# Substitutions in a nanobody against a fish CARD protein

The target is a CARD domain-containing protein from the Otophysi, a group of bony fishes, and the sequence shown may be just one domain of it.

Target sequence: IKMSALSEKELNGCRTLLALLSAGDLLALSDTVTNRLVCVESPREAIEAIVAYSQSAEELLKRRRVHREVIFKYLAKEGVVVPPNSEKHQLVKRTLELWSSGNVGIKTCHKLRTYLTTRAISMNGDLSTSGGM

The binder is a nanobody, numbered sequentially along its chain rather than by an antibody scheme.

Starting nanobody: QVQLVESGGGLVQVGGSLRLSCVVSGSFSSDYSTGWYRQAPGKRREMVADILSSGTTLYAGSVKGRFTISRDNAKKTSYLQMNNVKPEDTGVYYCRLRSRFTYWGQGTQVTVSS

Co-folded model of the target and the binder:
């Protein structure tokens, strides 16, 4: 079993999301992720094993035990508005976008593009408070 | 640069005990995980025990109840206490640290004899 490559933001997000699963779903998911090689004795240990040994955030969110409704509820808690009838793959995509959006500072090249662009097309997502609680 | 140096390997009789140490040198973030992995001849390297950044300890099912992982953050040292060892515990044991990057030690041989 290889250690996960999840970022710190992905780890924290996944912990919050997985806490919405039932204990039975957590145990089953942990067994699947760890190929039954890691012994967990509580929902807390299961969550930690799942985030530690998942190969990517996307692969984890796509797993059967991570139900569409759990992802929808998680996004609502985070203040992300999505259409009520969104399919699971759309919710996964939005969640991955949420977990990668905190690096607005890396988009400083917007300053160079803004100089050449009269429209502020490149101003999407440069908000300092992304959660909107 | 981060370096990991394992020690404490060697020959141990079935049912015996052995304590492995991993001293970490260099500069790394305080939010890290550390673990022990092992590789037997002809097999893939497998997880034995991990201490996650949260402090949670996790074990492979084959060693749970027999091995204990711990760390001393002040000494930058990770330990693997191996009790009631079995022939299948024979292999090269590697210390692993994950912070910003993942680092491995050189490995220390553990041989369980009857």
């Amino acid at each position: 079993i290889k250690m996960s490559a999840l970022s710190e933001k992905e780890l924290n997000g996944c912990r919050t999301l997985l806490a919405l699963l039932s204990a039975g779903d957590l145990l089953a998911l942990s067994d699947t992720v760890t190929n039954r090689l890691v012994c967990v004795e509580s929902p807390r240990e299961a969550i930690e094993a799942i985030v530690a040994y998942s190969q990517s955030a996307e692969e984890l969110l796509k797993r059967r035990r991570v139900h569409r409704e759990v992802i929808f509820k998680y996004l609502a808690k985070e203040g992300v508005v999505v259409p009520p009838n969104s399919e699971k793959h759309q919710l996964v995509k939005r969640t991955l976008e949420l977990w990668s959006s905190g690096n607005v500072g890396i988009k400083t090249c917007h300053k160079l593009r803004t100089y050449l662009t009269t429209r502020a097309i490149s101003m999407n997502g440069d908000l300092s408070t992304s959660g909107g609680m | 640069q981060v370096q990991l140096v394992e020690s404490g390997g060697g020959l141990v009789q079935v049912g015996g005990s052995l304590r492995l140490s991993c001293v970490v040198s260099g500069s790394f973030s305080s939010d890290y995980s550390t673990g022990w992995y092992r590789q037997a001849p002809g097999k893939r390297r497998e997880m034995v025990a991990d201490i996650l950044s949260s402090g949670t300890t996790l074990y492979a099912g084959s060693v749970k109840g027999r091995f204990t992982i711990s760390r001393d953050n002040a000494k930058k040292t990770s330990y693997l206490q191996m009790n009631n060892v079995k022939p299948e515990d024979t292999g090269v044991y590697y210390c692993r640290l994950r912070s910003r990057f993942t680092y491995w030690g050189q490995g220390t041989q553990v041989t369980v004899s009857s």

The site on the target comprises helical residues E45, E48, A49, A52 and Y53, the loop from L37 to E41, and S4. All structures and binding effects here are a model's predictions, plausible perhaps, but never measured.

Substitutions always refer to the nanobody. Each mutant is built on and compared with the incumbent, the best design so far.

## Y32N/R98K/F101I

Q: In CDR3, R98 hydrogen-bonds to the backbone of target S4. Neither F101 nearby nor Y32 in CDR1 has a steady target contact. What does replacing all three do?

A: The combination is predicted to be advantageous, and this mutant becomes the incumbent. K98 only brushes target S4, N32 and I101 make no steady contact, and binder L58 gains packing against target E45. The lost hydrogen bond seems dispensable, but no single substitution can take the credit.

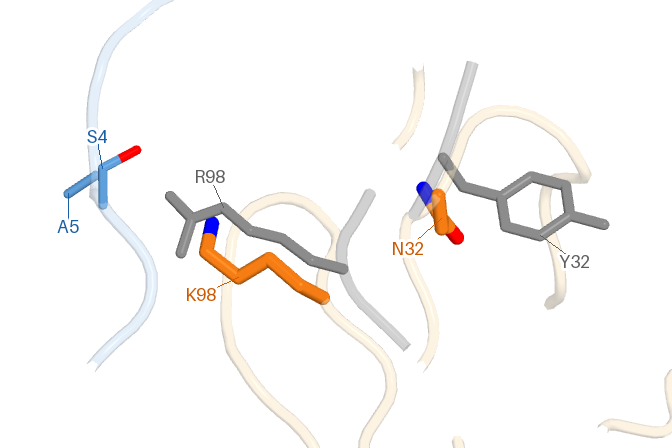
R98K and Y32N near target S4 and A5, with old side chains gray, new ones orange and target residues blue. In every panel, a dashed line is a polar contact in that particular model; a bond that most other predictions lack is treated as absent in the text.

## D50I/T56H

Q: In CDR2, D50 hydrogen-bonds to target Y53, and T56 rests against target E48. How do isoleucine and histidine fare here?

A: They are predicted to be severely damaging, and no reliable binding pose emerges. Isoleucine cannot make the side-chain hydrogen bond, and histidine may crowd the helix; either could be responsible.

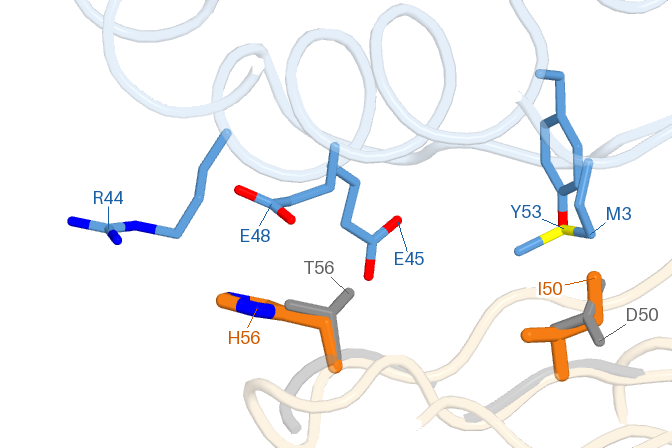
D50I and T56H laid onto the incumbent's pose, near target E48 and Y53.

## S33P/L58V/Y59H

Q: S33 in CDR1 grazes target M3. In CDR2, L58 packs against target V38, E45, A49 and Y53, while Y59 makes a backbone-to-backbone hydrogen bond with target C39. What follows when all three change?

A: Predicted affinity falls sharply, and the model cannot place the nanobody with confidence. Valine may be too short to fill leucine's largely hydrophobic niche, though proline could also distort the backbone.

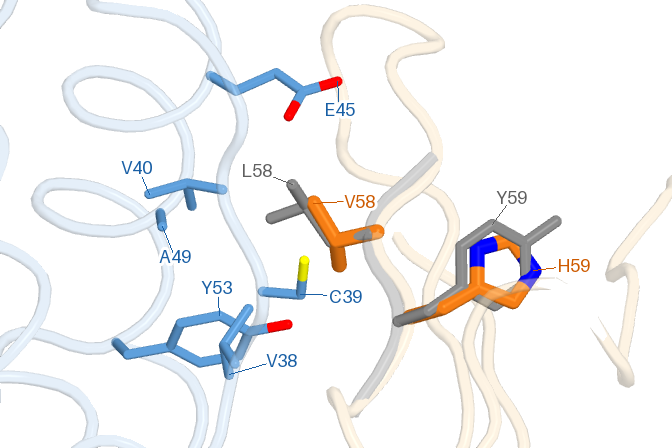
L58V and Y59H overlaid on the incumbent's pose, beside target V38, C39, A49 and Y53.

## T56I/L58Y/Y59L

Q: T56 leans on target E48, L58 sits between the target's loop and helix, and Y59 pairs with the backbone of target C39. What if an aromatic ring takes position 58, with aliphatic residues nearby?

A: This is predicted to be strongly deleterious, leaving no dependable pose. Tyrosine may not fit the space leucine occupies, although its companions could contribute.

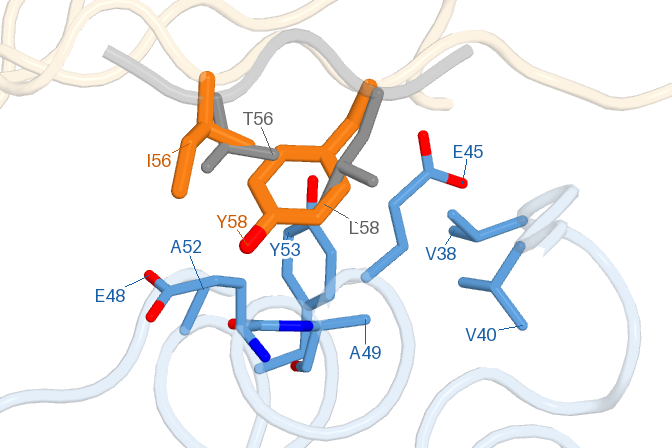
T56I and L58Y placed on the incumbent's pose, with target V38, E48, A49 and Y53.

## T56S/L58E/K98R

Q: T56 contacts target E48, L58 lies against target V38 and the helix, and K98 skims target S4. How does a mutant with serine, glutamate and the original arginine compare?

A: Predicted affinity drops steeply, and the pose becomes uncertain. Arginine 98 was compatible with the starting pose, so suspicion falls on CDR2. Glutamate 58 would bring negative charge into a greasy patch bordered by target E45.

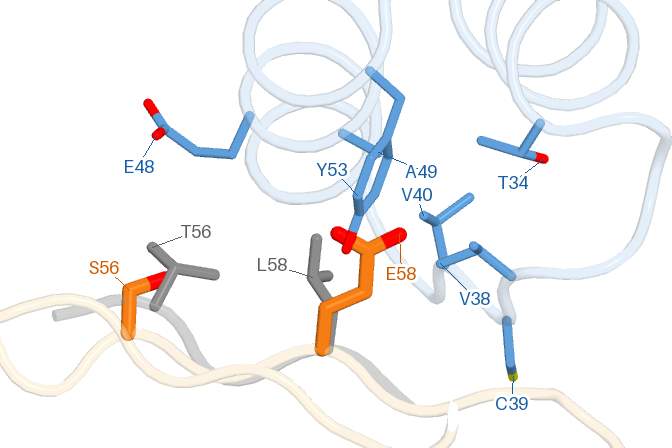
T56S and L58E superimposed on the incumbent's pose, near target V38, E48, A49 and Y53.

## S54H/L58V

Q: S54 in CDR2 hydrogen-bonds to target E48, and L58 reaches from target V38 to Y53. What happens when the first grows and the second shrinks?

A: The pair is predicted to be highly damaging, with no credible docking. Both mutants carrying L58V lose their pose, which suggests that leucine's reach matters, though histidine may also disrupt the serine's hydrogen bond.

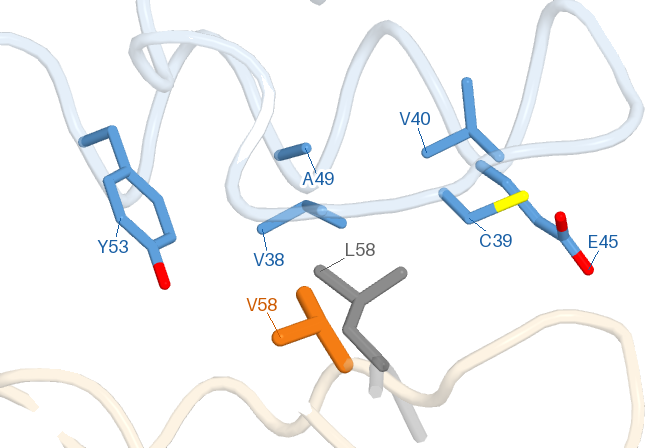
L58V beside target V38, E45, A49 and Y53.

## D50E/L58K

Q: D50 and L58 both meet target Y53, by hydrogen bonding and packing respectively. What comes of a longer acid at 50 and a lysine at 58?

A: Predicted affinity falls a long way, and the model settles on no pose. Despite the acidic residues nearby, lysine may be costly to bury, and glutamate may overshoot the hydrogen bond.

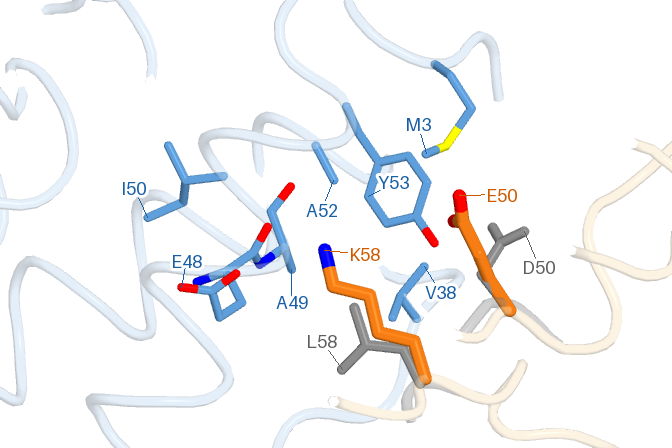
D50E and L58K mapped onto the incumbent's pose, near target V38, E48, A49 and Y53.

## L52I/S54T/Y59F

Q: L52 in CDR2 packs against target E48 and A52, S54 bonds to target E48, and Y59 to the backbone of target C39. How are three conservative substitutions received?

A: They are predicted to be deleterious, although a pose survives. I52 only grazes target M3, R15, E48 and A52, and T54 brushes target R15 and E48 without the hydrogen bond. F59 keeps its backbone bond. Framework K64 gains contacts, including a salt bridge to target E45, but these apparently cannot offset the looser grip on E48 and A52.

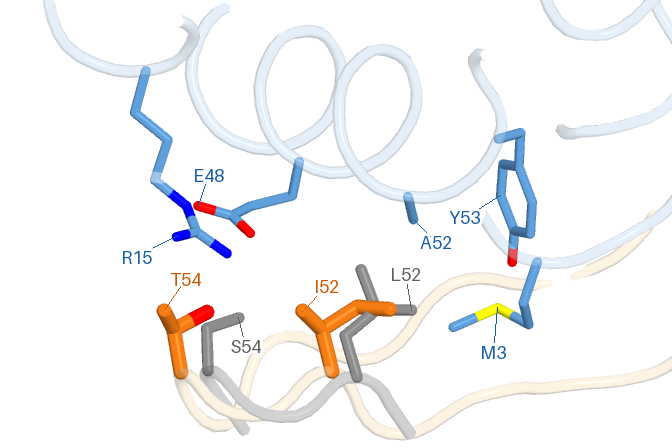
L52I and S54T near target R15, E48 and A52.

## S54G/L58Y/Y59W

Q: S54 bonds to target E48, L58 nestles by target V38 and A49, and Y59 pairs with target C39. What do glycine and two large rings bring?

A: The prediction is severely damaging, with no trustworthy pose. Glycine removes the hydroxyl, while the rings may crowd the interface. Their effects cannot be separated.

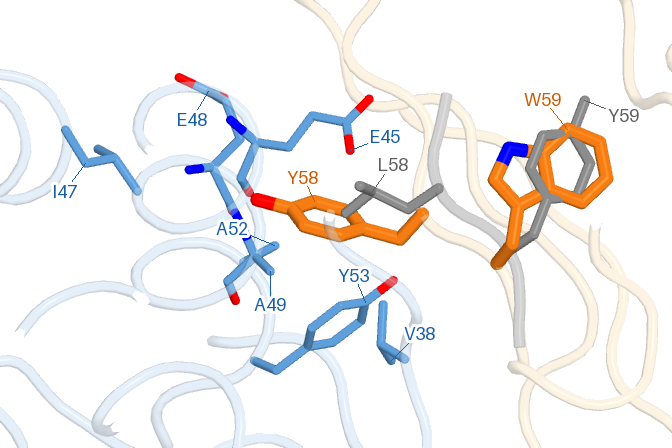
L58Y and Y59W set onto the incumbent's pose, with target V38, E45, A49 and Y53.

## S33A/L52F/S54A

Q: S33 lightly touches target M3, L52 covers target E48 and A52, and S54 bonds to target E48. What if both serines become alanine and the leucine becomes phenylalanine?

A: Predicted affinity falls. F52 retains the packing and binder T56 gains contact with target E45, but A33 has no steady partner and A54 merely brushes target R44. The missing hydrogen bond to E48 is a plausible cause.

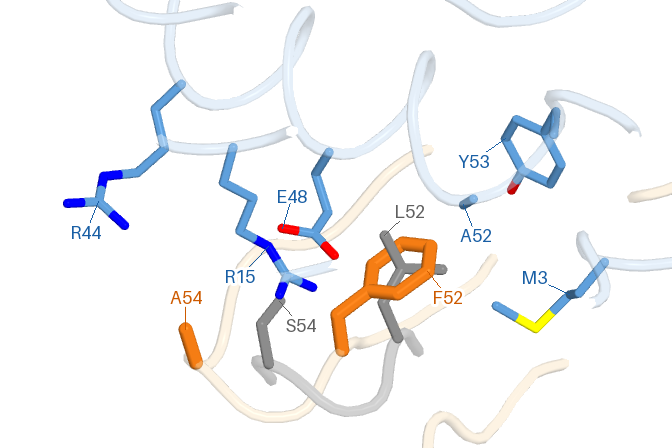
L52F and S54A near target R44, E48 and A52.

## T57I/Y59F

Q: T57 in CDR2 makes glancing contact with target E45, and Y59 bonds to target C39 through its backbone. What is the effect of making both more hydrophobic?

A: This is predicted to be beneficial, and the mutant becomes the incumbent, retaining Y32N/R98K/F101I. I57 still just brushes target E45 and F59 keeps the backbone bond, so the contacts do not explain the gain. Since Y59F also appears in L52I/S54T/Y59F, that mutant's decline more likely comes from positions 52 and 54.

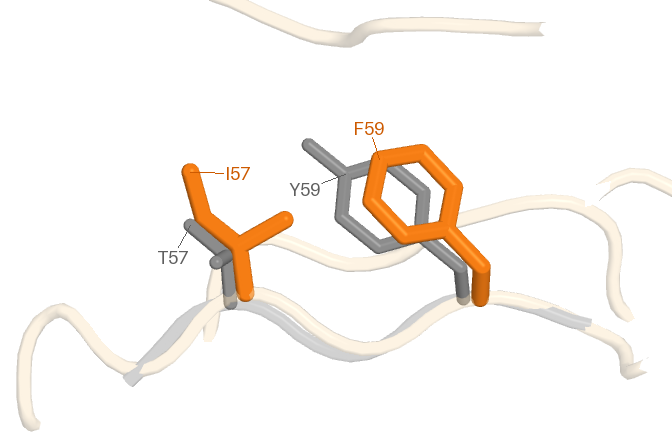
T57I and Y59F, with no target residue close enough to be drawn.

## L58W/I101E

Q: L58 packs against target V38, E45, A49 and Y53, while I101 has no steady target contact. How do tryptophan and glutamate perform?

A: They are predicted to be strongly deleterious, and no convincing pose remains. With position 101 making no contact, a poorly fitting tryptophan is the likelier cause, though an indirect effect of glutamate is possible.

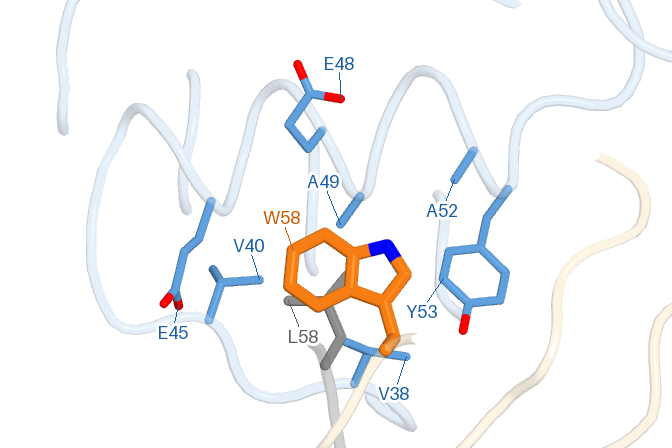
L58W among target V38, E45, A49 and Y53.

## L58I/F59I/R100G

Q: L58 fills the space between target V38 and the helix, F59 pairs with target C39, and R100 in CDR3 has no steady partner. What do two isoleucines and a glycine do?

A: Predicted affinity plunges, and the placement is again unreliable. Isoleucine matches leucine in size but branches nearer the backbone, so shape may matter at 58. Losing the ring at 59 or loosening CDR3 could also contribute.

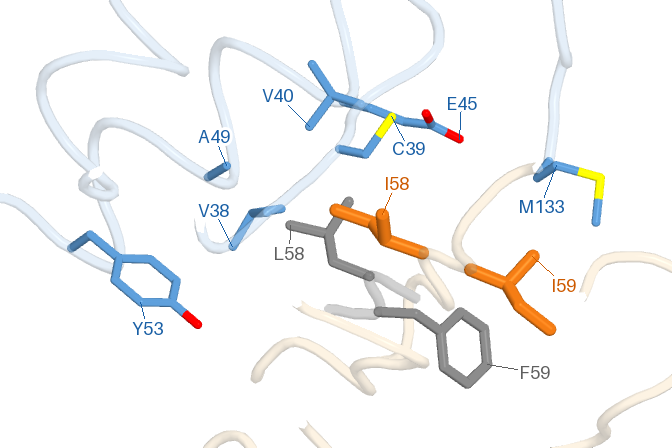
L58I and F59I beside target V38, C39, A49 and Y53.

## S54K/K98M

Q: S54 hydrogen-bonds to target E48, and K98 only skims target S4. What results from lysine at 54 and methionine at 98?

A: The pair is predicted to be very damaging. M98 packs against target S4, but K54 loses the bond to E48 and lies against target R15. Repulsion between these positive charges probably adds to the cost.

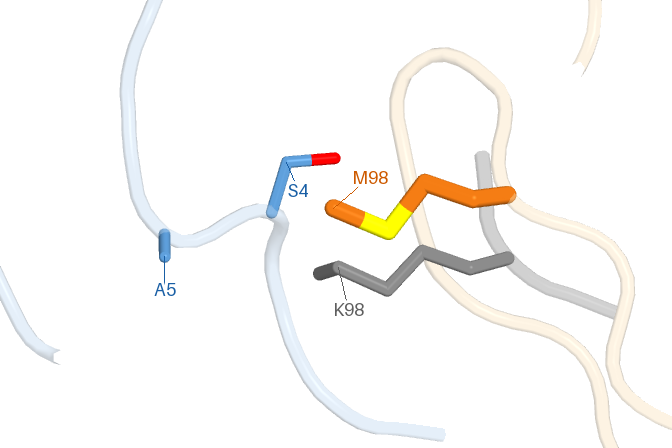
K98M next to target S4 and A5.

## T56G/K98P

Q: T56 rests on target E48, and K98 lies at the edge of target S4. How does the design respond to glycine and proline?

A: Predicted affinity falls heavily, with no well-defined pose. Glycine gives up the threonine's packing, and proline may reshape CDR3; the blame could lie with either.

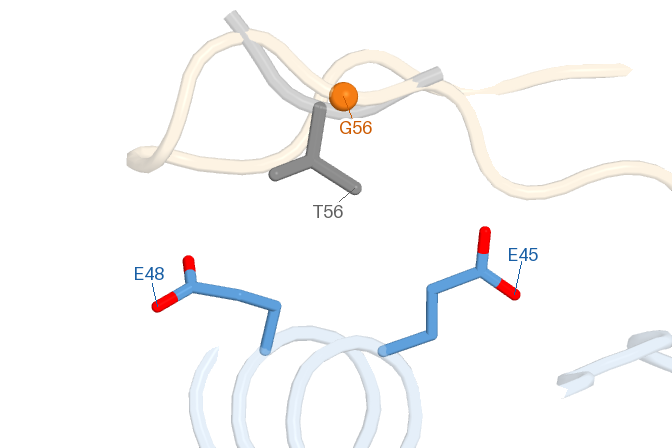
T56G laid onto the incumbent's pose, near target E45 and E48.

## K98L/R100N/I101V

Q: K98 grazes target S4, and R100 and I101 have no steady target contact. What happens when these CDR3 residues change together?

A: The set is predicted to be severely deleterious, and the pose shifts. None of the new residues holds a steady contact, so local contacts offer little explanation. Removing two positive charges may matter against this acidic site, or the loop's shape may change.

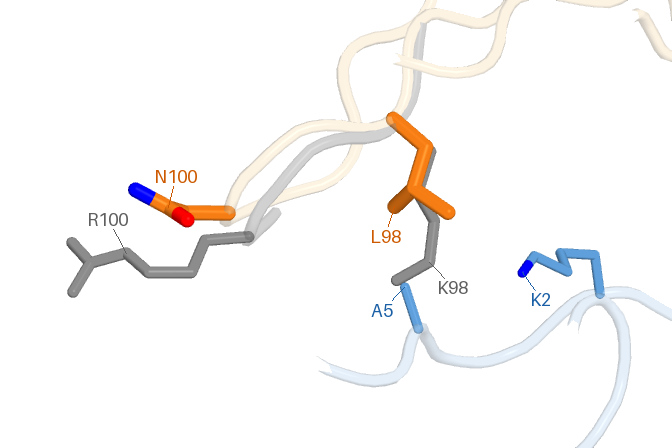
K98L and R100N near target K2 and A5, with the incumbent laid onto the mutant's pose.

## The resulting design

The best design carries Y32N/T57I/Y59F/R98K/F101I. It is predicted to bind far better than the starting nanobody, with moderate confidence in the modelled interface.

Final nanobody: QVQLVESGGGLVQVGGSLRLSCVVSGSFSSDNSTGWYRQAPGKRREMVADILSSGTILFAGSVKGRFTISRDNAKKTSYLQMNNVKPEDTGVYYCRLKSRITYWGQGTQVTVSS

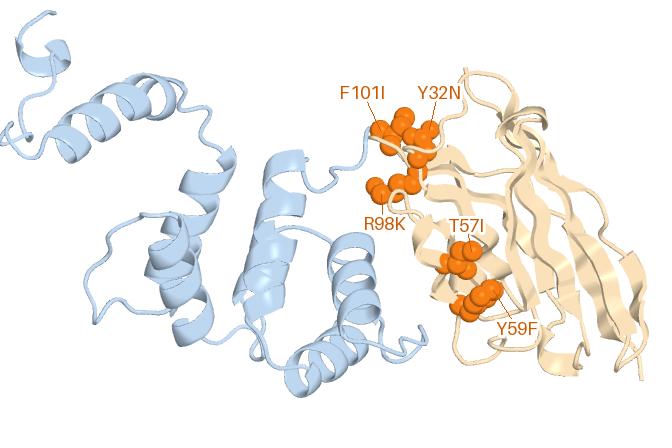
The final complex, with the target pale blue, the nanobody pale orange and the substituted side chains as orange spheres.

## What the target wants

The predictions favor an interface led by CDR2, although no substitution was tested alone. Leucine at binder position 58 appears central, packing against target V38, E45, A49 and Y53. Every mutant replacing it, whether with a shorter, differently branched, aromatic or charged residue, loses its pose.

Around it, the predictions favor aspartate at 50 to bond with target Y53, leucine at 52 to cover target E48 and A52, and serine at 54 and threonine at 56 to meet E48. Phenylalanine or tyrosine at 59 supports the backbone bond to target C39. The untested framework residues complete the interface: M47 packs on target V38, G61 bonds to the backbone of target L37, and K64 forms a salt bridge with target E41.

The predicted gains come with substitutions whose side chains touch the target lightly or not at all, yet such positions are not all free to change. The predictions favor keeping a basic residue at 98, avoiding positive charge at 54 near target R15, and preserving the CDR2 side chains that grip the helix.